A tyrosine sits among the strands of a virion structural protein from an unclassified Caudoviricetes virus, its broad ring sharing the surface with small glycines and serines. That surface is the target of a 64-residue helical minibinder.

Target sequence: MATVFKSINSRVIGTTPVKISNYNVPASTTATVIGFSVANLLIASVNVDVYVNDGTNNIYIVKNAPIIQGSSLVLVGGDQKLVLMPGYSLYIVSSTAASIDAYVSLMESS

Starting binder: SEAYRERVRQRAILQHLEQTAKFVKKEGDPELFEMFLASLKDVPGISPETEAKARKMAIEIWNQ

This is the structural model for those sequences.
């Protein structure tokens, strides 16, 4: 059994949904997200959708969530955890082209 | 501007790592802390200056 710490990201995300870092949780692995932040790169407010794909369904963490200019939205931080099962992936999309970066810290346990 | 965007990126990375460092402190596992510290050089897009700040911050939080 092993624990692996990973940082994954996607940068300059726009209006087309992006699978963060093209990452899928490996087989026989549980990923525990311990940090997840979205930064607004623009001087204008944007809205973001963030969801988990479980292989079949999209399960939204936030939908149409505003991020004020020059600010970040913390989806997972402090005491919070988000557990992802094998094959799960994270998606994000913005209301505005080339507007956001996403940063994720996770631990894989296998 | 690209300079503005880069400053926002580095600030966002540091803020994100602060949240992660707080989780690591709360877990209290020294091996997890060492893995976290080792991971800082591999954070995509991190500048050398931000990596140094993040390392100092993580150690400070750990020792609180």

The tyrosine is target Y103. The binder's first helix lies across it and reaches target I34, while the second helix covers target F5. Every structure and binding effect here is computed, not measured. Each variant edits the parent, meaning the best binder so far.

Is Q19->H with A38->E predicted to help, hurt or be neutral?

Result: Neutral. On the first helix, Q19 touches target G77 and hydrogen-bonds to the G78 backbone, whereas histidine rests on target V74, perhaps an even trade. Position 38, on the second helix, has no lasting contact either way.

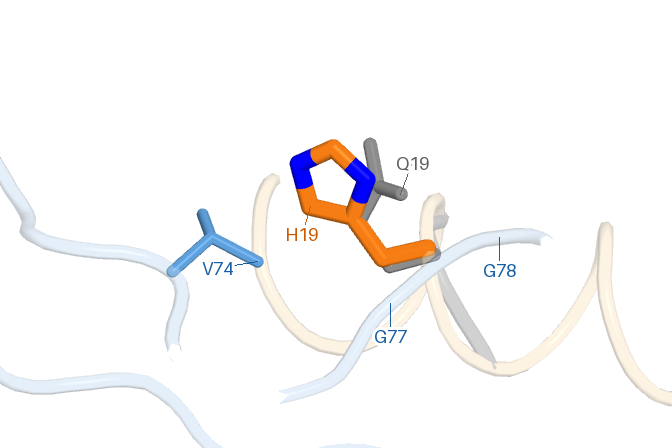
Q19->H beside target V74, G77 and G78, with the old side chain gray, the new one orange and target residues blue. Throughout, dashed lines are the polar contacts of just the one model drawn; the discussion ignores those that don't recur across predictions.

Does A12->L with F23->I gain or lose predicted affinity?

Result: It loses affinity. In the parent's first helix, A12 grazes target A39, S72 and Y103, and F23 lies against target I34, K81 and M107. The variant cannot be placed reliably, so neither edit can be singled out.

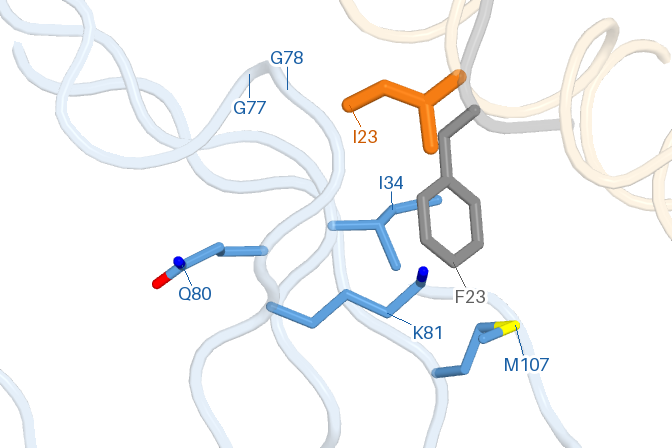
F23->I near target I34, K81 and M107.

How does F23->L compare with the parent?

Result: It is predicted to match closely. Leucine keeps target I34 but swaps K81 and M107 for the target's G77 to D79 loop. Binder E27 gains a salt bridge to target K81, which may offset losing the ring.

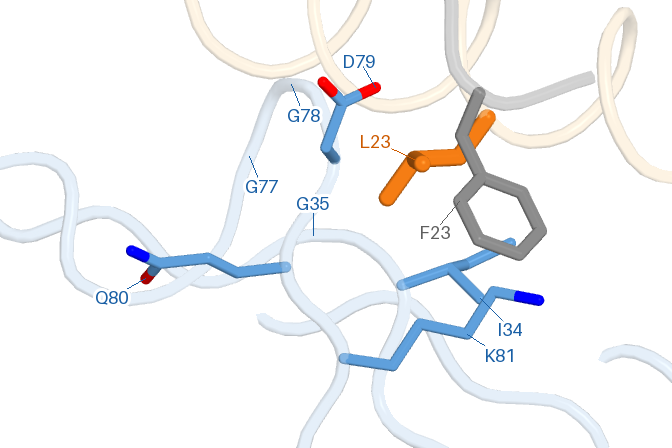
F23->L near target I34, G77, G78 and D79.

Would R11->T with F23->T help, hurt or change little?

Result: Predicted binding changes little. The first-helix R11 loses its hydrogen bond to the target G70 backbone. T23 keeps target I34 and bonds to the G78 backbone as binder Q19 lets go of it. Binder E27 again pairs with target K81.

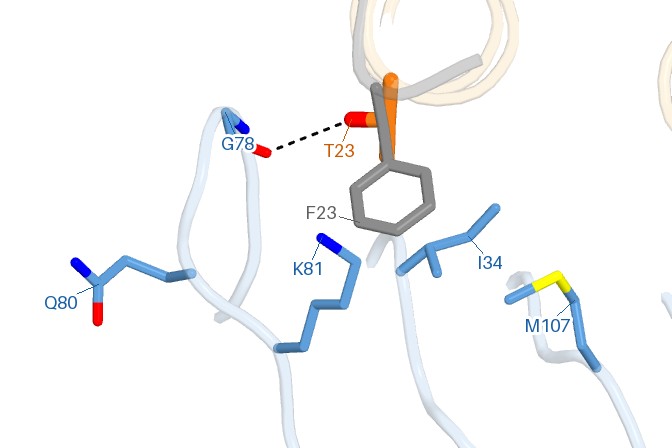
F23->T near target I34, G78 and K81.

Is affinity gained or lost with I13->M?

Result: Neither, by prediction. Both side chains lean from the first helix onto target Y103, suggesting that either nonpolar shape can cover the ring.

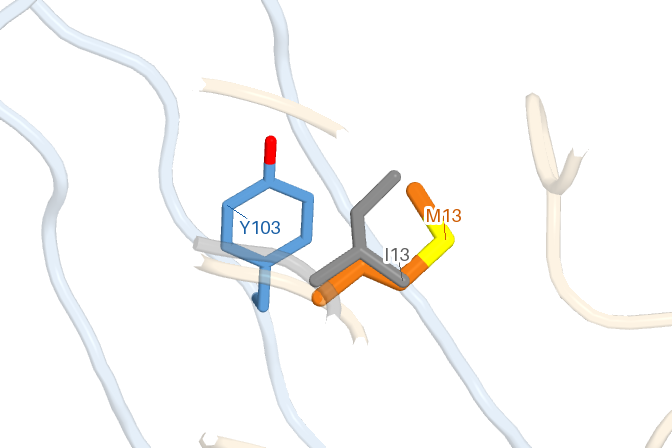
I13->M beside target Y103.

Where does H16->T with Q19->H stand against the parent?

Result: It outperforms it in predicted affinity and becomes the parent. T16 still covers target G35, Y103 and V104, but hydrogen-bonds to S37 instead of S105. H19 adds target G35 and bonds to the backbone of G77 instead of G78. Compact threonine may fit the strands while leaving room for histidine one turn along, though this variant isolates neither edit.

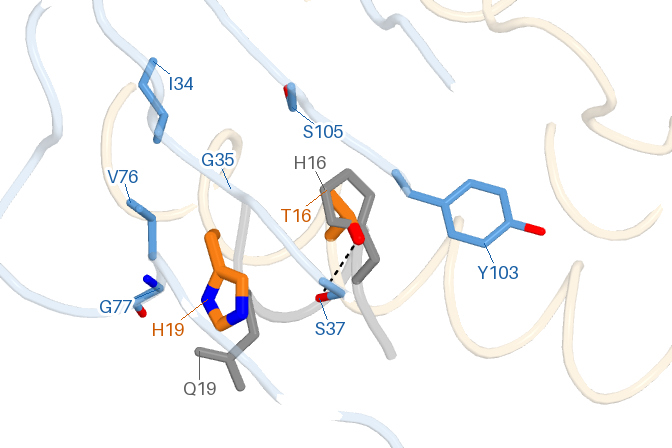
H16->T and Q19->H near target G35, S37, G77, Y103 and S105.

How would you rate M35->A with W62->Y: helpful, harmful or neutral?

Result: Neutral in the prediction, so the parent stays. On the second helix, alanine keeps methionine's contact with target F5 and drops T3, which seems dispensable. Position 62, on the third helix, engages the target with neither ring.

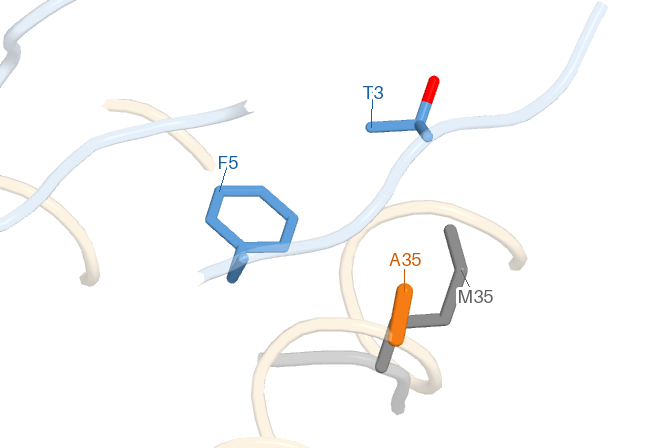
M35->A near target T3 and F5.

Does K26->E raise or lower affinity?

Result: It raises predicted affinity and is carried forward. Late in the first helix, K26 forms a salt bridge with target D79, while glutamate finds no stable partner. The contacts do not explain the gain.

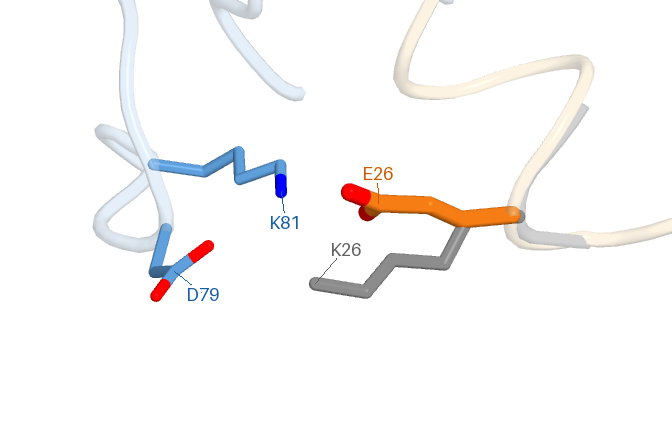
K26->E near target D79 and K81.

How does T16->H with M35->L measure up?

Result: It is predicted to fall far short, with no dependable bound structure. The parent's T16 bonds to target S37, and its M35 covers target T3 and F5. Histidine served at 16 in the starting binder, so it may be crowded now that H19 is present, but leucine could also be responsible.

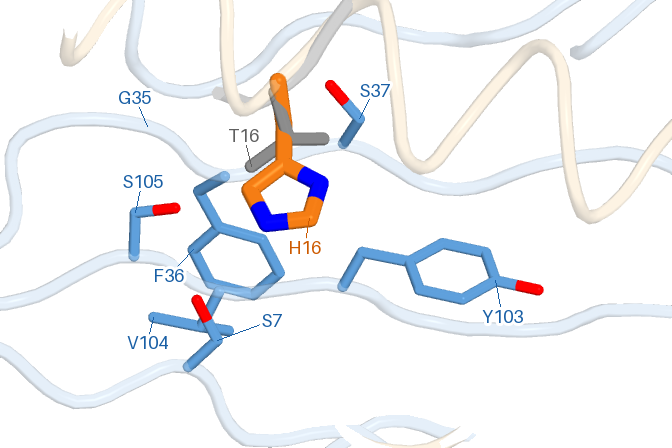
T16->H near target G35, S37, Y103 and S105.

Does R9->M with T20->I help, hurt or do neither?

Result: It hurts predicted binding badly, leaving the binder's placement uncertain. In the parent's first helix, R9 forms a salt bridge with target D101, and T20 touches target F5 and I34 and bonds to S105. Neither replacement can make those polar links, and isoleucine adds bulk. Either edit could be at fault.

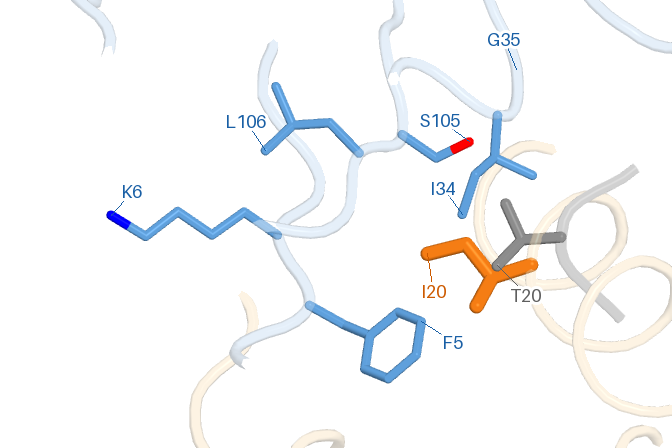
T20->I near target F5, I34 and S105.

Will V8->A gain or lose affinity?

Result: It loses a great deal of predicted affinity. From the first helix, valine only brushes target A39, N40 and L41, and alanine holds none of them. Binder S39 also leaves target F5. Such light contacts hardly explain so large a loss.

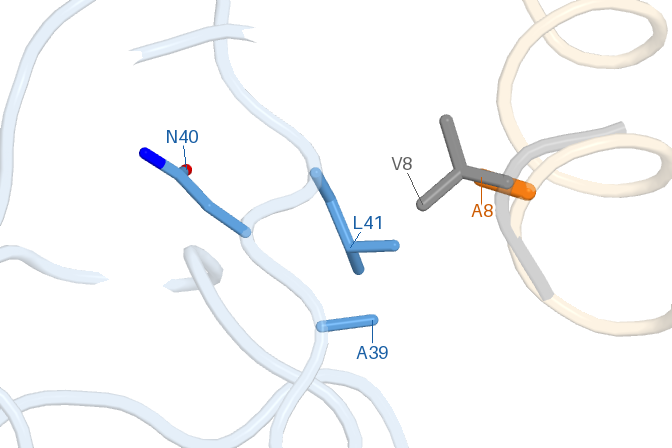
V8->A near target A39, N40 and L41.

How does F23->M fare against the parent?

Result: It falls short in predicted affinity. Methionine keeps target I34, K81 and M107 and even adds F5, though binder S39 loses that residue. A flexible chain may cost more to hold still than a ring.

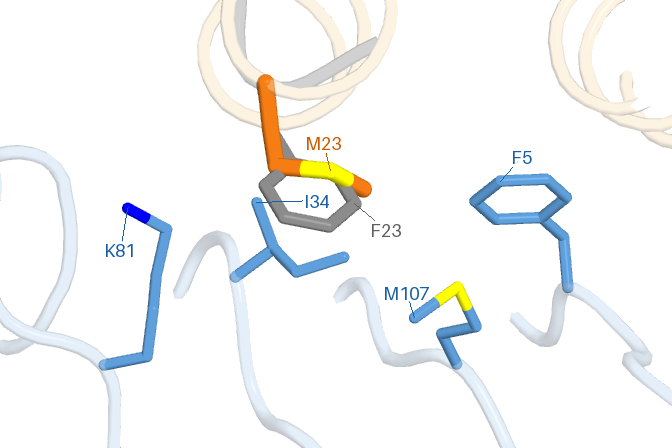
F23->M near target F5, I34, K81 and M107.

Is H19->N a help, a hindrance or neutral?

Result: A predicted hindrance. Asparagine still touches target G77 but loses histidine's bond to that backbone and its contact with target G35. Binder R9 also shifts from target Y103 to L41. The larger ring probably spans strand and loop better.

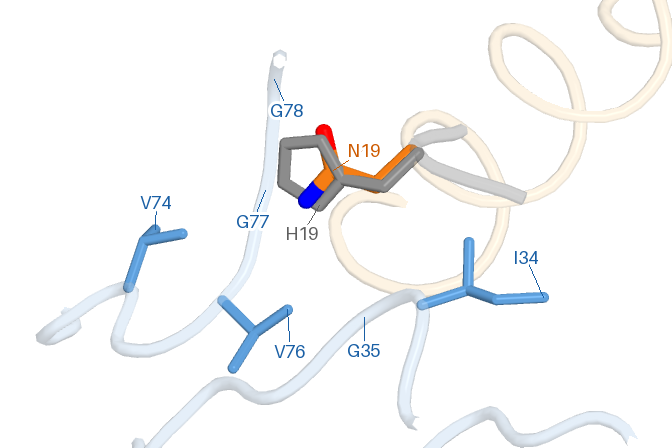
H19->N near target G35, V74 and G77.

Does affinity rise or fall with T16->Y plus T20->W?

Result: Predicted affinity falls steeply, and no trustworthy complex emerges. Both threonines face the strands, hydrogen-bonding to target S37 and S105 respectively. Two large rings plausibly hold the helix away from the surface.

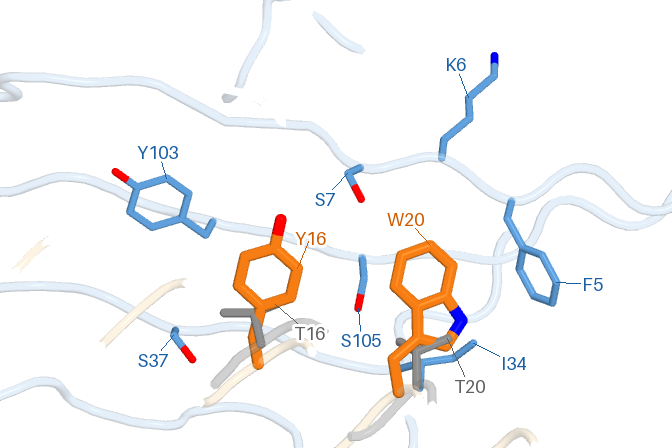
T16->Y and T20->W near target F5, I34, S37, Y103 and S105.

How does F23->M with V43->Y compare?

Result: It trails far behind in predicted affinity and cannot be positioned with confidence. The parent's F23 covers target I34, K81 and M107, and its loop residue V43 touches target S7. F23->M alone costs less, suggesting that the bulky tyrosine adds to the damage.

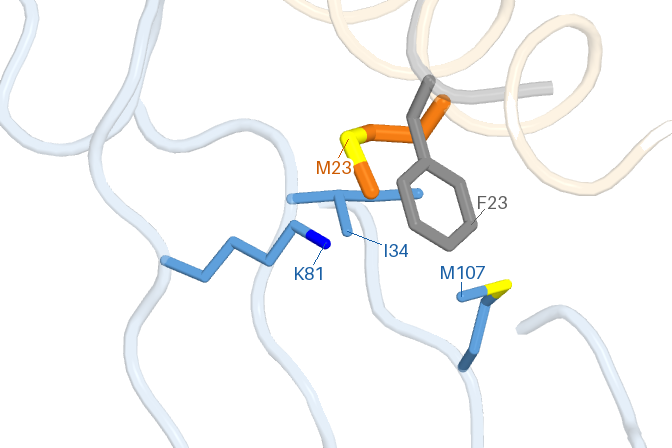
F23->M near target I34, K81 and M107.

Does T16->S help, hurt or leave binding alone?

Result: It hurts greatly in the prediction. Serine bonds to the backbones of target G35 and S105, but gives up threonine's S37 bond and its close fit against target G35, Y103, V104 and S105. The missing methyl group likely provides packing that new hydrogen bonds cannot replace.

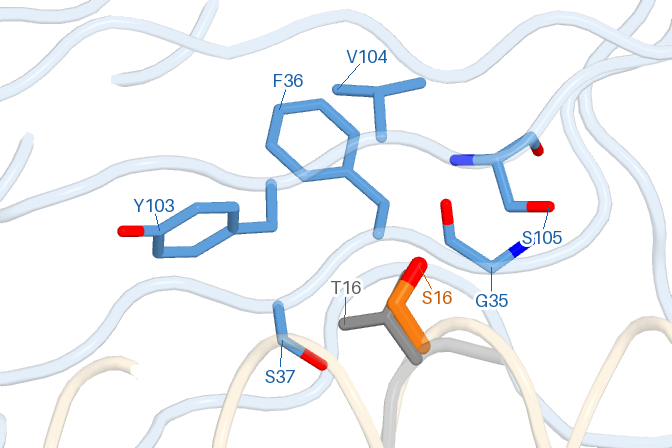
T16->S near target G35, S37, Y103 and S105.

Is T20->A a gain or a loss?

Result: A predicted gain, making it the parent. Alanine gives up target F5 and the S105 hydrogen bond, stays against target I34 and adds a backbone-to-backbone bond with it. Binder Q15 reaches target V74 and binder L32 regains target M107, although H19 loses its bond to target G77. A smaller side chain may let the helix settle closer.

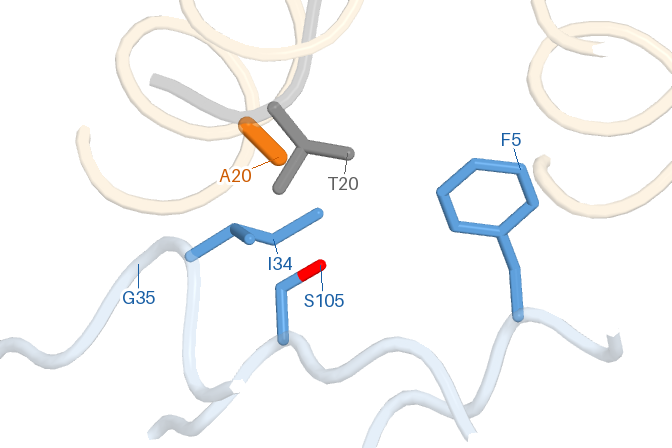
T20->A near target F5, I34 and S105.

Where does T16->N land relative to the parent?

Result: Far below it in predicted affinity. Asparagine keeps the bond to target S37 and adds others to the F36 and Y103 backbones, yet stops covering target V104 and S105. Binder A20 also loses its bond to target I34. Shape again appears to outweigh extra hydrogen bonds.

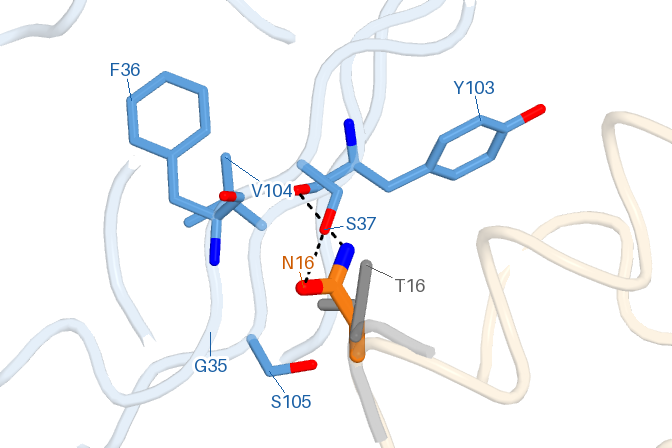
T16->N near target G35, F36, S37 and Y103.

The best design carries H16->T, Q19->H, T20->A and K26->E, and is predicted to bind far better than the start, with a confidently modelled interface.

Final binder: SEAYRERVRQRAILQTLEHAAKFVKEEGDPELFEMFLASLKDVPGISPETEAKARKMAIEIWNQ

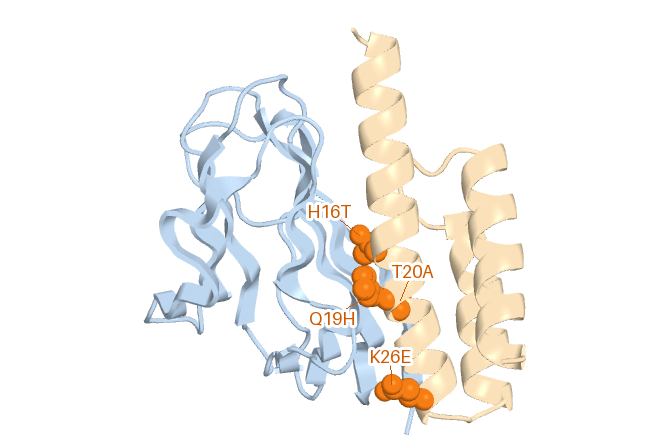
The final complex, with the target pale blue, the binder pale orange and side chains that differ from the start as orange spheres.

The predictions favor a first helix lying close against the target's strands. At its centre they prefer threonine at 16, fitted against target G35 and Y103 and bonded to S37, and a small alanine at 20 against target I34. Histidine at 19 beats asparagine beside the target's glycine loop. Valine at 8 beats alanine, and glutamate at 26 beats lysine despite ending up near target D79, both for unclear reasons.

Around that centre, binder R9 pairs with target D101, isoleucine or methionine at 13 covers target Y103, and the nonpolar binder residues V24, L32, M35 and F36 gather on target F5. Phenylalanine suits position 23 against target I34. Leucine and threonine are tolerated there in the starting binder, while methionine loses ground in a later parent.

The predictions argue against serine or asparagine at 16, whatever hydrogen bonds they offer. They also discourage added bulk at 12, 16, 20 and 43, though that evidence comes mostly from paired edits.